Side-chain replacements in a minibinder against an Arcobacteraceae lysozyme

This site on an Arcobacteraceae lysozyme poses a mixed chemical problem. An exposed strand offers backbone hydrogen bonds, while the surface around it intersperses charged side chains with aromatic and aliphatic ones. A binder has to accommodate them all at once. Every structure and binding outcome here comes from computation, and none has been measured.

Target sequence, possibly one domain of the protein: MQYSINKQGLELIKHFEALKLEAYQDSVGIWTIGWGHTSRQDGTVYEGQVITQEEAEVLLKKDLIHFEARVKELVSVPINENQFSALVSFAFNIGIGNLKSSTLLKHLNLQDEFNASKEFVKWSKAGGTRLKGLVRRRVSERNLFCSFTRIIVEELAEDWKDNYLNI

Starting binder, 63 residues: MKKKKIEIEITKVEKFIDEDGDKMLRVTVRVKEGNKYRREIFIIPLLEEEEDLKFMVKLLVEQ

Predicted complex (target, then binder):
């Protein structure tokens, strides 16, 4: 069976990755377009290149195939689609090599999902400095990874409209 | 254009520290989906930015 990132994982990546429809150079000079697509991944991103949002989505899904395969290879225990998708988002941002050597993966492959989940936020530094944007992303990835408590209580229309909202 | 709109209102956000020392949120939302009404309560890790909380709540409510 082939794992692929679910809708929740795609939305999470899109929430934290800026969409750029015109090619630009990142902080180290690598040509980049879409949601983090670089010339390393499938050929050439070039100065002056412009794409549509639909093309950016195609590129993102194509780029994720590699990360999906690598995450599947690295995880040796059963996980659900949300856990898989959170790990793909994580690896997409920090790199497969960092996931492979992480304490997160070590805990996960021992079926210690709780301690694995605590490792996400530790991956929030760039150049030795903890970045707010990375912290935000790691916490959101942990949220998707975990099956936290969700309680659902059906309500009557009259309770919704009359007693609580005072329209 | 979507056929059915889900309306979500965050009505309460409570911060707490769980038994392991982790910062958490208890988030209460009201959800209207078509003619159906419900309240949902999420217990999740702390999200300090309102835009991230709204994003995550929407993500969790919708599937």
């Amino acid at each position: 069976m082939q794992y692929s990132i679910n809708k929740q994982g795609l939305e999470l990546i899109k929430h934290f990755e800026a969409l750029k429809l015109e090619a630009y150079q990142d902080s180290v000079g690598i040509w980049t377009i879409g949601w983090g697509h670089t010339s390393r991944q499938d050929g050439t991103v070039y100065e002056g290149q412009v794409i549509t949002q639909e093309e950016a989505e195609v590129l993102l899904k194509k780029d994720l195939i590699h990360f999906e395969a690598r995450v599947k290879e690295l995880v040796s225990v059963p996980i659900n689609e949300n856990q898989f998708s959170a790990l793909v988002s994580f690896a997409f941002n920090i790199g497969i090599g960092n996931l492979k050597s992480s304490t997160l993966l070590k805990h996960l492959n021992l079926q210690d999902e709780f301690n694995a989940s605590k490792e996400f936020v530790k991956w929030s530094k760039a150049g030795g400095t903890r970045l707010k944007g990375l912290v935000r992303r790691r916490v959101s990835e942990r949220n998707l990874f975990c099956s936290f408590t969700r309680i659902i209580v059906e309500e009557l229309a009259e309770d919704w409209k009359d007693n609580y909202l005072n329209i | 254009m979507k056929k059915k709109k889900i309306e979500i209102e965050i009505t309460k956000v409570e911060k707490f520290i769980d038994e392991d020392g982790d910062k958490m949120l208890r988030v209460t939302v009201r959800v209207k989906e078509g003619n159906k009404y419900r309240r949902e309560i999420f217990i999740i890790p702390l999200l300090e930015e309102e835009e991230d909380l709204k994003f995550m709540v929407k993500l969790l409510v919708e599937q």

The binder's third strand pairs with the target's backbone from Thr149 to Glu155, and its helix lies against the target's helices. Each variant is compared with the parent sequence, meaning the best design so far. Replacements are always in the binder, and the residues they touch belong to the target.

1. Arginine 30, on the second strand, forms a salt bridge with the target's Glu155 and rests against Trp160. Would changing it to phenylalanine make the binder hold less well than the parent sequence? Yes, less well, by prediction. The ring still meets Trp160 but cannot pair with a carboxylate, a likely cause of the decline. The binder's Tyr37 also loses its backbone hydrogen bond to Glu155.

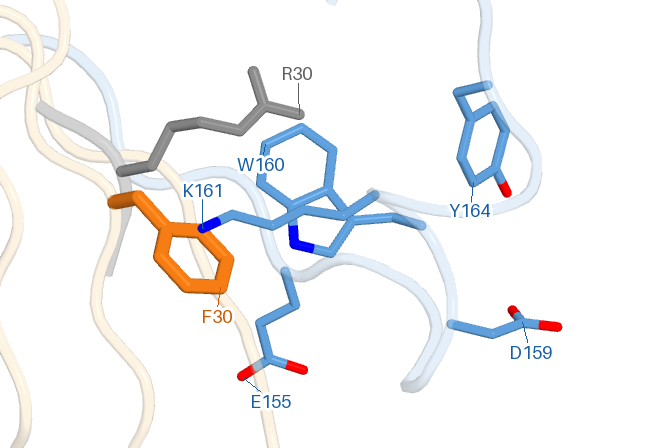
Arginine 30 to phenylalanine near Glu155 and Trp160, with the old side chain gray, the new one orange and target residues blue. Each close-up shows one of several predicted models, with close polar atoms joined by dashes; the text goes by what most predictions agree on, which may be fewer bonds.

2. In the binder's helix, Asp52 bonds to the target's His15 and Arg136 and touches Phe16, Met56 contacts Ser140 and Asn143, and Leu59 contacts Gln8 and Glu11. Would aspartate 52 to tyrosine, methionine 56 to asparagine and leucine 59 to glutamine be expected to raise or lower binding? Lower it sharply, most likely. No reliable bound arrangement emerges. Losing a charge and two nonpolar side chains may unseat the helix, but their effects cannot be separated.

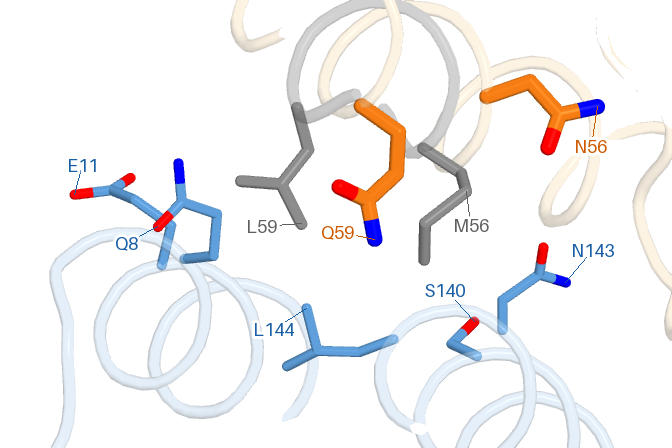
Leucine 59 to glutamine and methionine 56 to asparagine, overlaid on the parent's pose near Gln8, Glu11, Ser140 and Asn143.

3. Leucine 47, in the loop before the helix, leans on the target's Val139. Does changing it to isoleucine strengthen, weaken or preserve binding? Strengthens, by this estimate. Isoleucine meets Asn143 instead, and the binder's Pro45 gains contact with Cys146. Branching nearer the backbone may seat the loop better. This variant becomes the parent sequence.

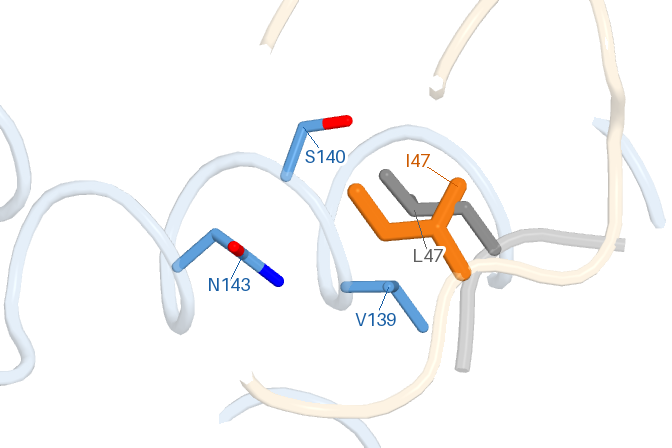
Leucine 47 to isoleucine beside Val139, Ser140 and Asn143.

4. Glutamate 40, on the pairing strand, makes a salt bridge with the target's Arg150 and lies against Ile152. Does phenylalanine here make the binder stickier? No, less sticky in the model. The binder shifts, the ring lands on Val153 and Glu155, and contacts with Trp160 are lost. The missing charge pair may have helped align the strands.

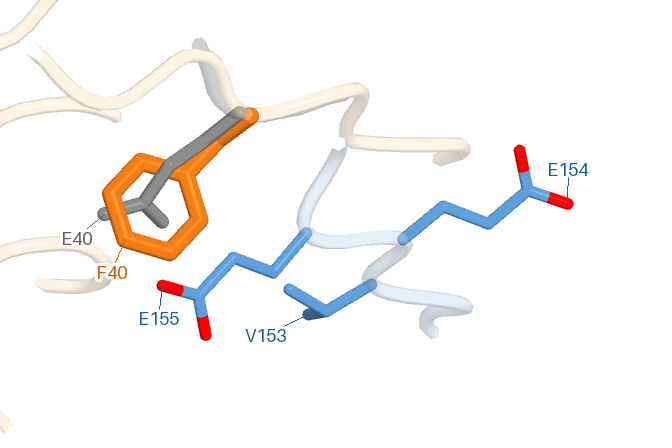
Glutamate 40 to phenylalanine near Val153, Glu154 and Glu155, with the old binder overlaid on the new pose.

5. The binder's Glu40 pairs with the target's Arg150, its loop residue Glu49 with Lys132, and its Asp52 with Arg136. With glutamate 40 to leucine, glutamate 49 to isoleucine and aspartate 52 to asparagine, does the variant retain, exceed or fall short of the parent's binding? It is predicted to fall far short, with no dependable placement. Removing these acids together plausibly leaves the target's positive charges without partners.

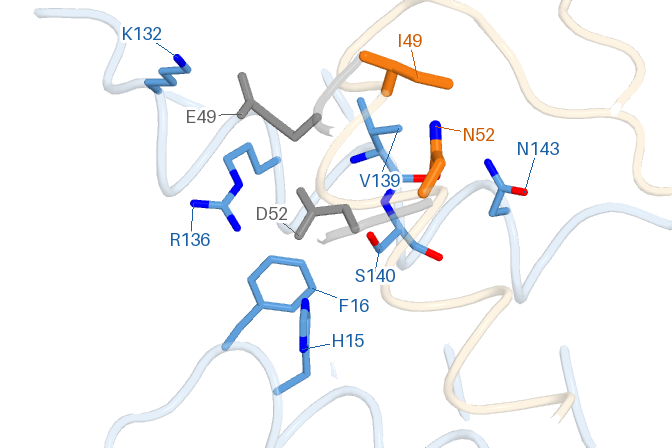
Aspartate 52 to asparagine and glutamate 49 to isoleucine, overlaid on the parent's pose near His15, Lys132 and Arg136.

6. The binder's loop residue Asp20 and second-strand Asp22 touch the target's Phe114; Asp22 also pairs with Arg142, and Glu40 with Arg150. Would aspartate 20 to valine, aspartate 22 to glutamate and glutamate 40 to tryptophan give poorer binding? Yes, much poorer, as modelled. The first two keep their contacts, while tryptophan trades the salt bridge for Ile151 and Val153. Suspicion falls on position 40, though it is not isolated here.

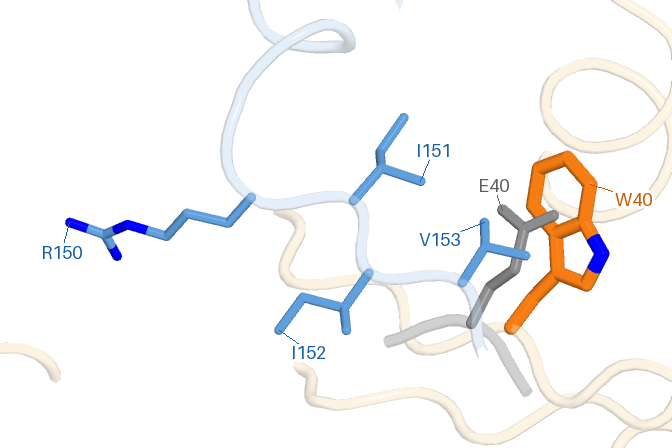
Glutamate 40 to tryptophan beside Arg150, Ile151, Ile152 and Val153.

7. Would glutamate 40 to alanine, at the position facing the target's Arg150 and Ile152, be expected to raise or lower binding? Lower it greatly, most likely. Alanine only grazes the target strand, and the binder shifts, losing contacts with Trp160. Since small and large replacements both do poorly, the missing carboxylate is a better explanation than crowding.

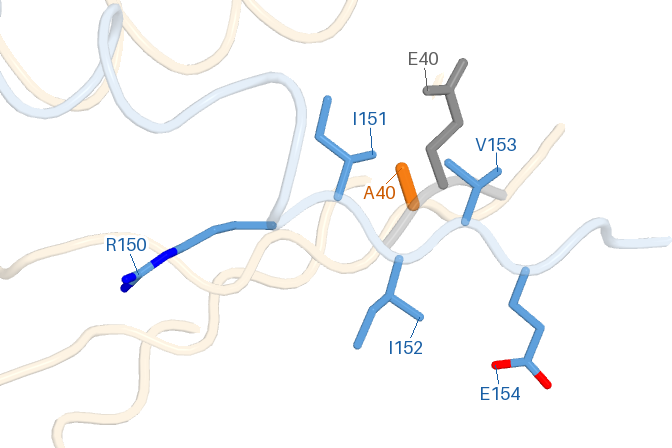
Glutamate 40 to alanine beside the target strand from Arg150 to Glu154.

8. On the pairing strand, Arg39 bonds to the backbone of the target's Val153 and touches Glu155, while Phe42 covers Phe148 and Arg150. The binder's Glu49 pairs with Lys132. Do arginine 39 to tyrosine, phenylalanine 42 to isoleucine and glutamate 49 to lysine strengthen, weaken or preserve binding? They weaken it severely, by this estimate, leaving no credible complex. Lysine facing Lys132 and Arg136 could be repelled, but the strand replacements may matter too.

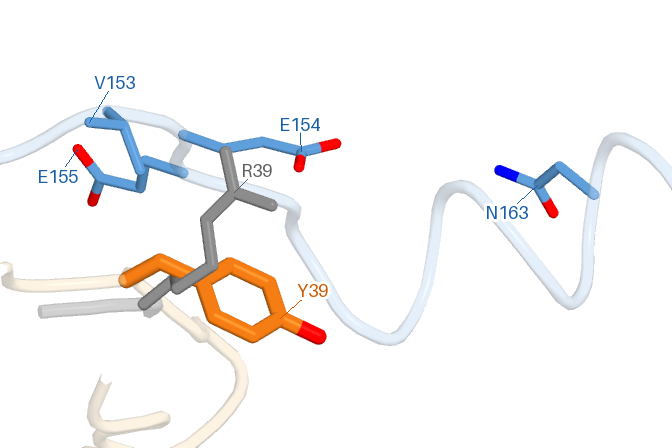
Arginine 39 to tyrosine near Val153, Glu154 and Glu155.

9. Aspartate 52 sits against the target's Phe16, hydrogen-bonded to His15 and paired with Arg136. Does lengthening it to glutamate make the binder stickier? No, far less sticky by prediction, and its position becomes uncertain. The charge is unchanged, so this spot apparently needs a carboxylate at just the right reach. That also fits the earlier variants carrying tyrosine or asparagine here.

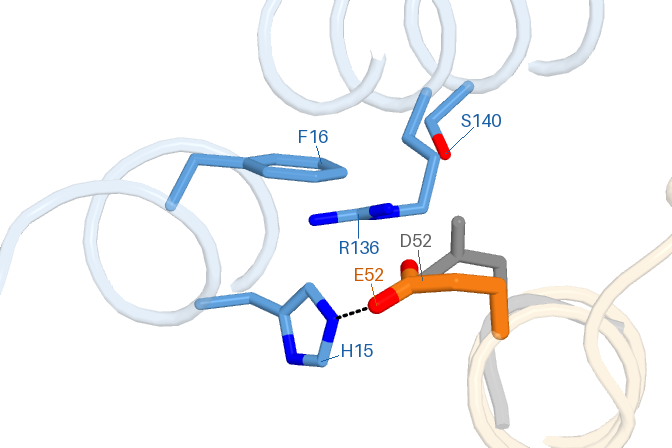
Aspartate 52 to glutamate among His15, Phe16, Arg136 and Ser140.

10. Glutamine 63, the binder's last residue, touches the target's Gln8 and hydrogen-bonds to Asn82. Does a histidine variant retain, exceed or fall short of the parent's binding? It falls far short in the calculation. Histidine keeps Gln8 but loses Asn82, perhaps because its ring cannot mimic the flexible amide. The contacts do not fully explain so large a drop.

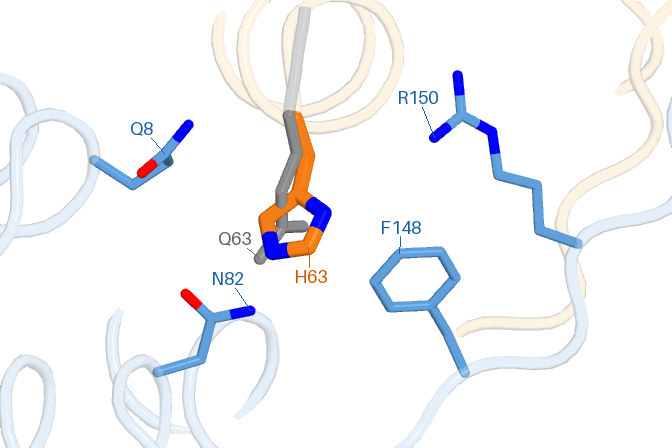
Glutamine 63 to histidine near Gln8 and Asn82.

11. The binder's Glu9 and Leu25, on the first and second strands, have no steady target contact. Pro45, on the third, touches Cys146 and Asn143, bonding to the latter through its backbone. Would glutamate 9 to lysine, leucine 25 to alanine and proline 45 to tyrosine give poorer binding? No, the prediction is for much better binding. Tyrosine keeps those contacts and adds packing and a hydrogen bond with Arg142, although the binder's Ile44 and Ile47 lose contacts. The other new residues stay clear of the target, making tyrosine the likeliest contributor, though it is not tested alone. All three carry into the new parent sequence.

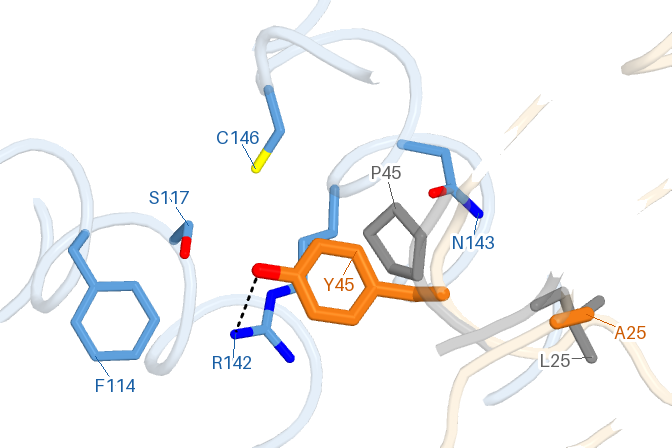
Proline 45 to tyrosine and leucine 25 to alanine, with Phe114, Arg142, Asn143 and Cys146.

12. Valine 31, on the second strand, just brushes the target's Trp160. Would alanine be expected to raise or lower binding? Neither; it would likely leave binding about unchanged. Alanine makes the same glancing contact, so little seems to be at stake. The parent sequence stays.

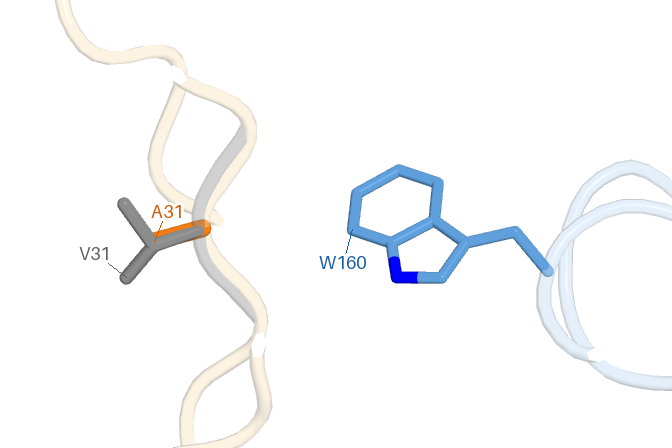
Valine 31 to alanine near Trp160.

13. The binder's Arg39 and Glu40 form salt bridges with the target's Glu155 and Arg150, and its Gln63 bonds to Asn82. Do arginine 39 to isoleucine, glutamate 40 to valine and glutamine 63 to glutamate strengthen, weaken or preserve binding? They weaken it, by this estimate. Isoleucine maintains backbone pairing, but those side-chain bonds vanish, along with the binder's Arg30 bridge to Glu155. Strand pairing apparently cannot make up for the combined loss.

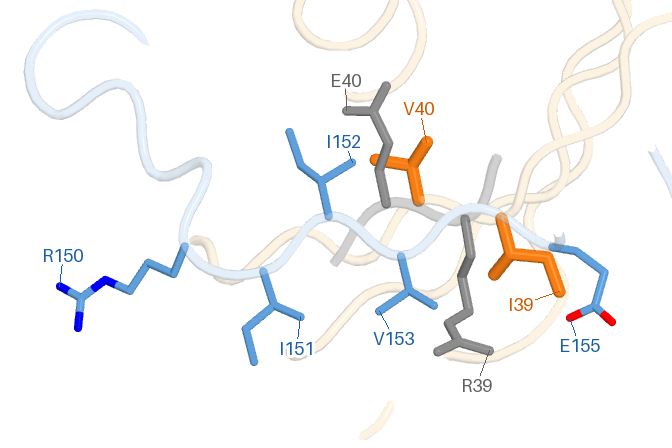
Arginine 39 to isoleucine and glutamate 40 to valine along Arg150, Ile152, Val153 and Glu155.

14. Glutamate 49 touches the target's Arg136 and pairs with Lys132. Does shortening it to aspartate make the binder stickier? No, about equally sticky in the model. Aspartate pairs with Arg136 instead, while the binder's Glu51 loses its bridge to that residue. This loop seems able to swap charge partners. The replacement is not kept.

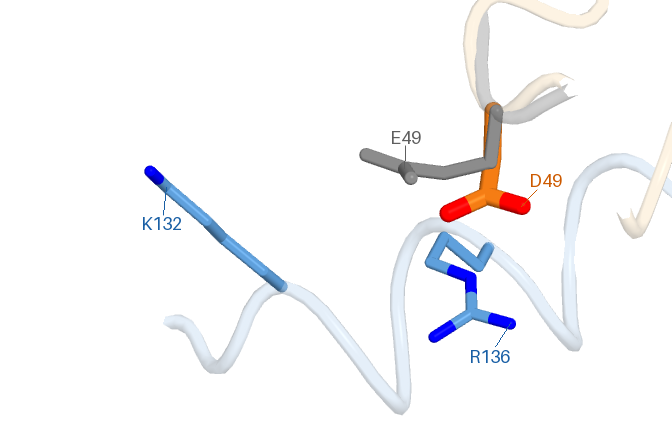
Glutamate 49 to aspartate beside Lys132 and Arg136.

15. Lysine 32, on the second strand, lies against the target's Trp160. Does a histidine variant retain, exceed or fall short of the parent's binding? It roughly retains it, by prediction. Histidine makes no lasting target contact, suggesting that the lysine's contact contributes little. The parent sequence stands.

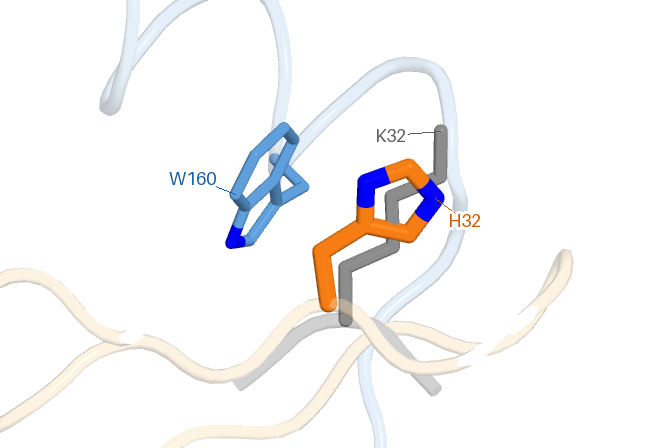
Lysine 32 to histidine near Trp160.

16. The binder's Tyr37 bonds to the backbone of the target's Glu155 and rests on Ala157 and Trp160. Its Glu40 pairs with Arg150, and Glu62, in its helix, grazes Lys7. Would tyrosine 37 to lysine, glutamate 40 to leucine and glutamate 62 to valine give poorer binding? Yes, far poorer as computed, with no trustworthy pose. Losing Glu40 fits the earlier pattern, and losing the aromatic ring may add to the damage.

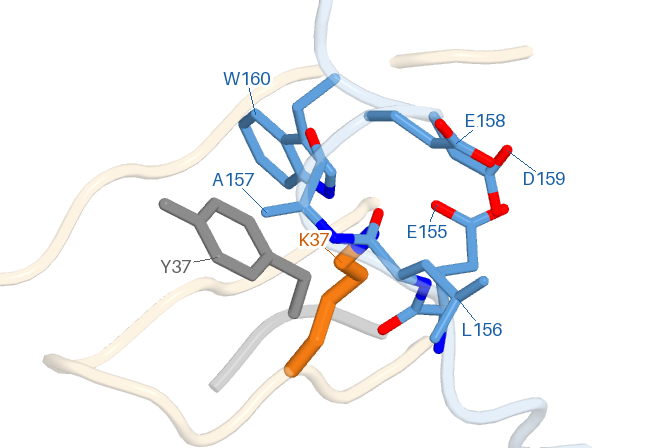
Tyrosine 37 to lysine, overlaid on the parent's pose near Glu155, Ala157 and Trp160.

17. Phenylalanine 55, in the helix, covers the target's Glu11, Leu12 and His15. Would valine be expected to raise or lower binding? Neither; it would likely stay about the same. Valine reaches only His15, so the ring's wider coverage appears dispensable. This replacement is not carried forward.

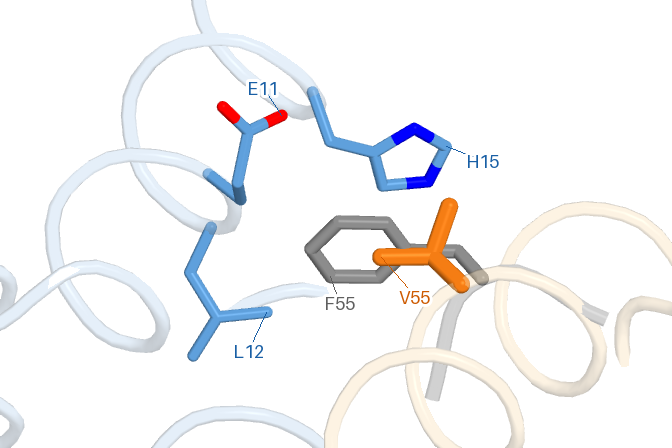
Phenylalanine 55 to valine beside Glu11, Leu12 and His15.

18. On the pairing strand, Arg38 touches the target's Ile152 close to the like-charged Arg150, Ile43 bonds to Thr149's backbone, and Tyr45 engages Arg142, Asn143 and Cys146. Do arginine 38 to tyrosine, isoleucine 43 to leucine and tyrosine 45 to isoleucine strengthen, weaken or preserve binding? They weaken it, by this estimate. The binder shifts: Tyr38 meets Ile152 and Trp160, Leu43 leaves Thr149 for Asn143, and Ile45 only skims Val139. New salt bridges form elsewhere, but probably do not repay the lost anchoring at positions 43 and 45.

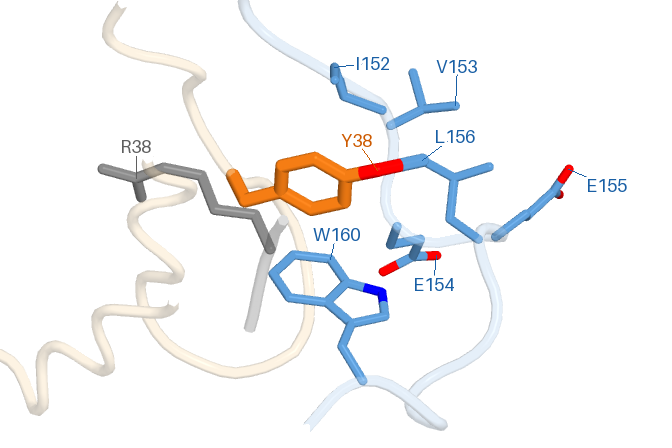
Arginine 38 to tyrosine near Ile152, Glu155 and Trp160.

The best design overall is variant 11, predicted to bind far better than the start. It carries glutamate 9 to lysine, leucine 25 to alanine, proline 45 to tyrosine and leucine 47 to isoleucine.

Final binder: MKKKKIEIKITKVEKFIDEDGDKMARVTVRVKEGNKYRREIFIIYLIEEEEDLKFMVKLLVEQ

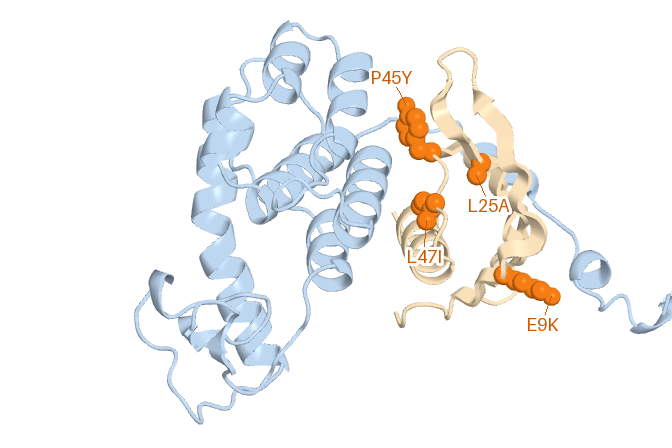
The final complex, with the target pale blue, the binder pale orange and side chains that differ from the start as orange spheres.

The predictions favor a binder strand paired with the target from Thr149 to Glu155, supported by well-placed charges. The clearest preferences are for glutamate at binder position 40, facing Arg150, and aspartate at 52, between His15 and Arg136. Arginine at 30, facing Glu155, and glutamine at 63, bonded to Asn82, are also favored. Tyrosine at 45 appears to suit the patch of Arg142, Asn143 and Cys146, though that evidence comes from combined replacements, as does the case for keeping Tyr37 and Arg39.

There is more freedom at binder positions 31, 32 and 55, and either acid serves at 49. The predictions argue against trading the salt bridges at 30 or 40 for nonpolar contact, lengthening the acid at 52, or putting histidine at 63.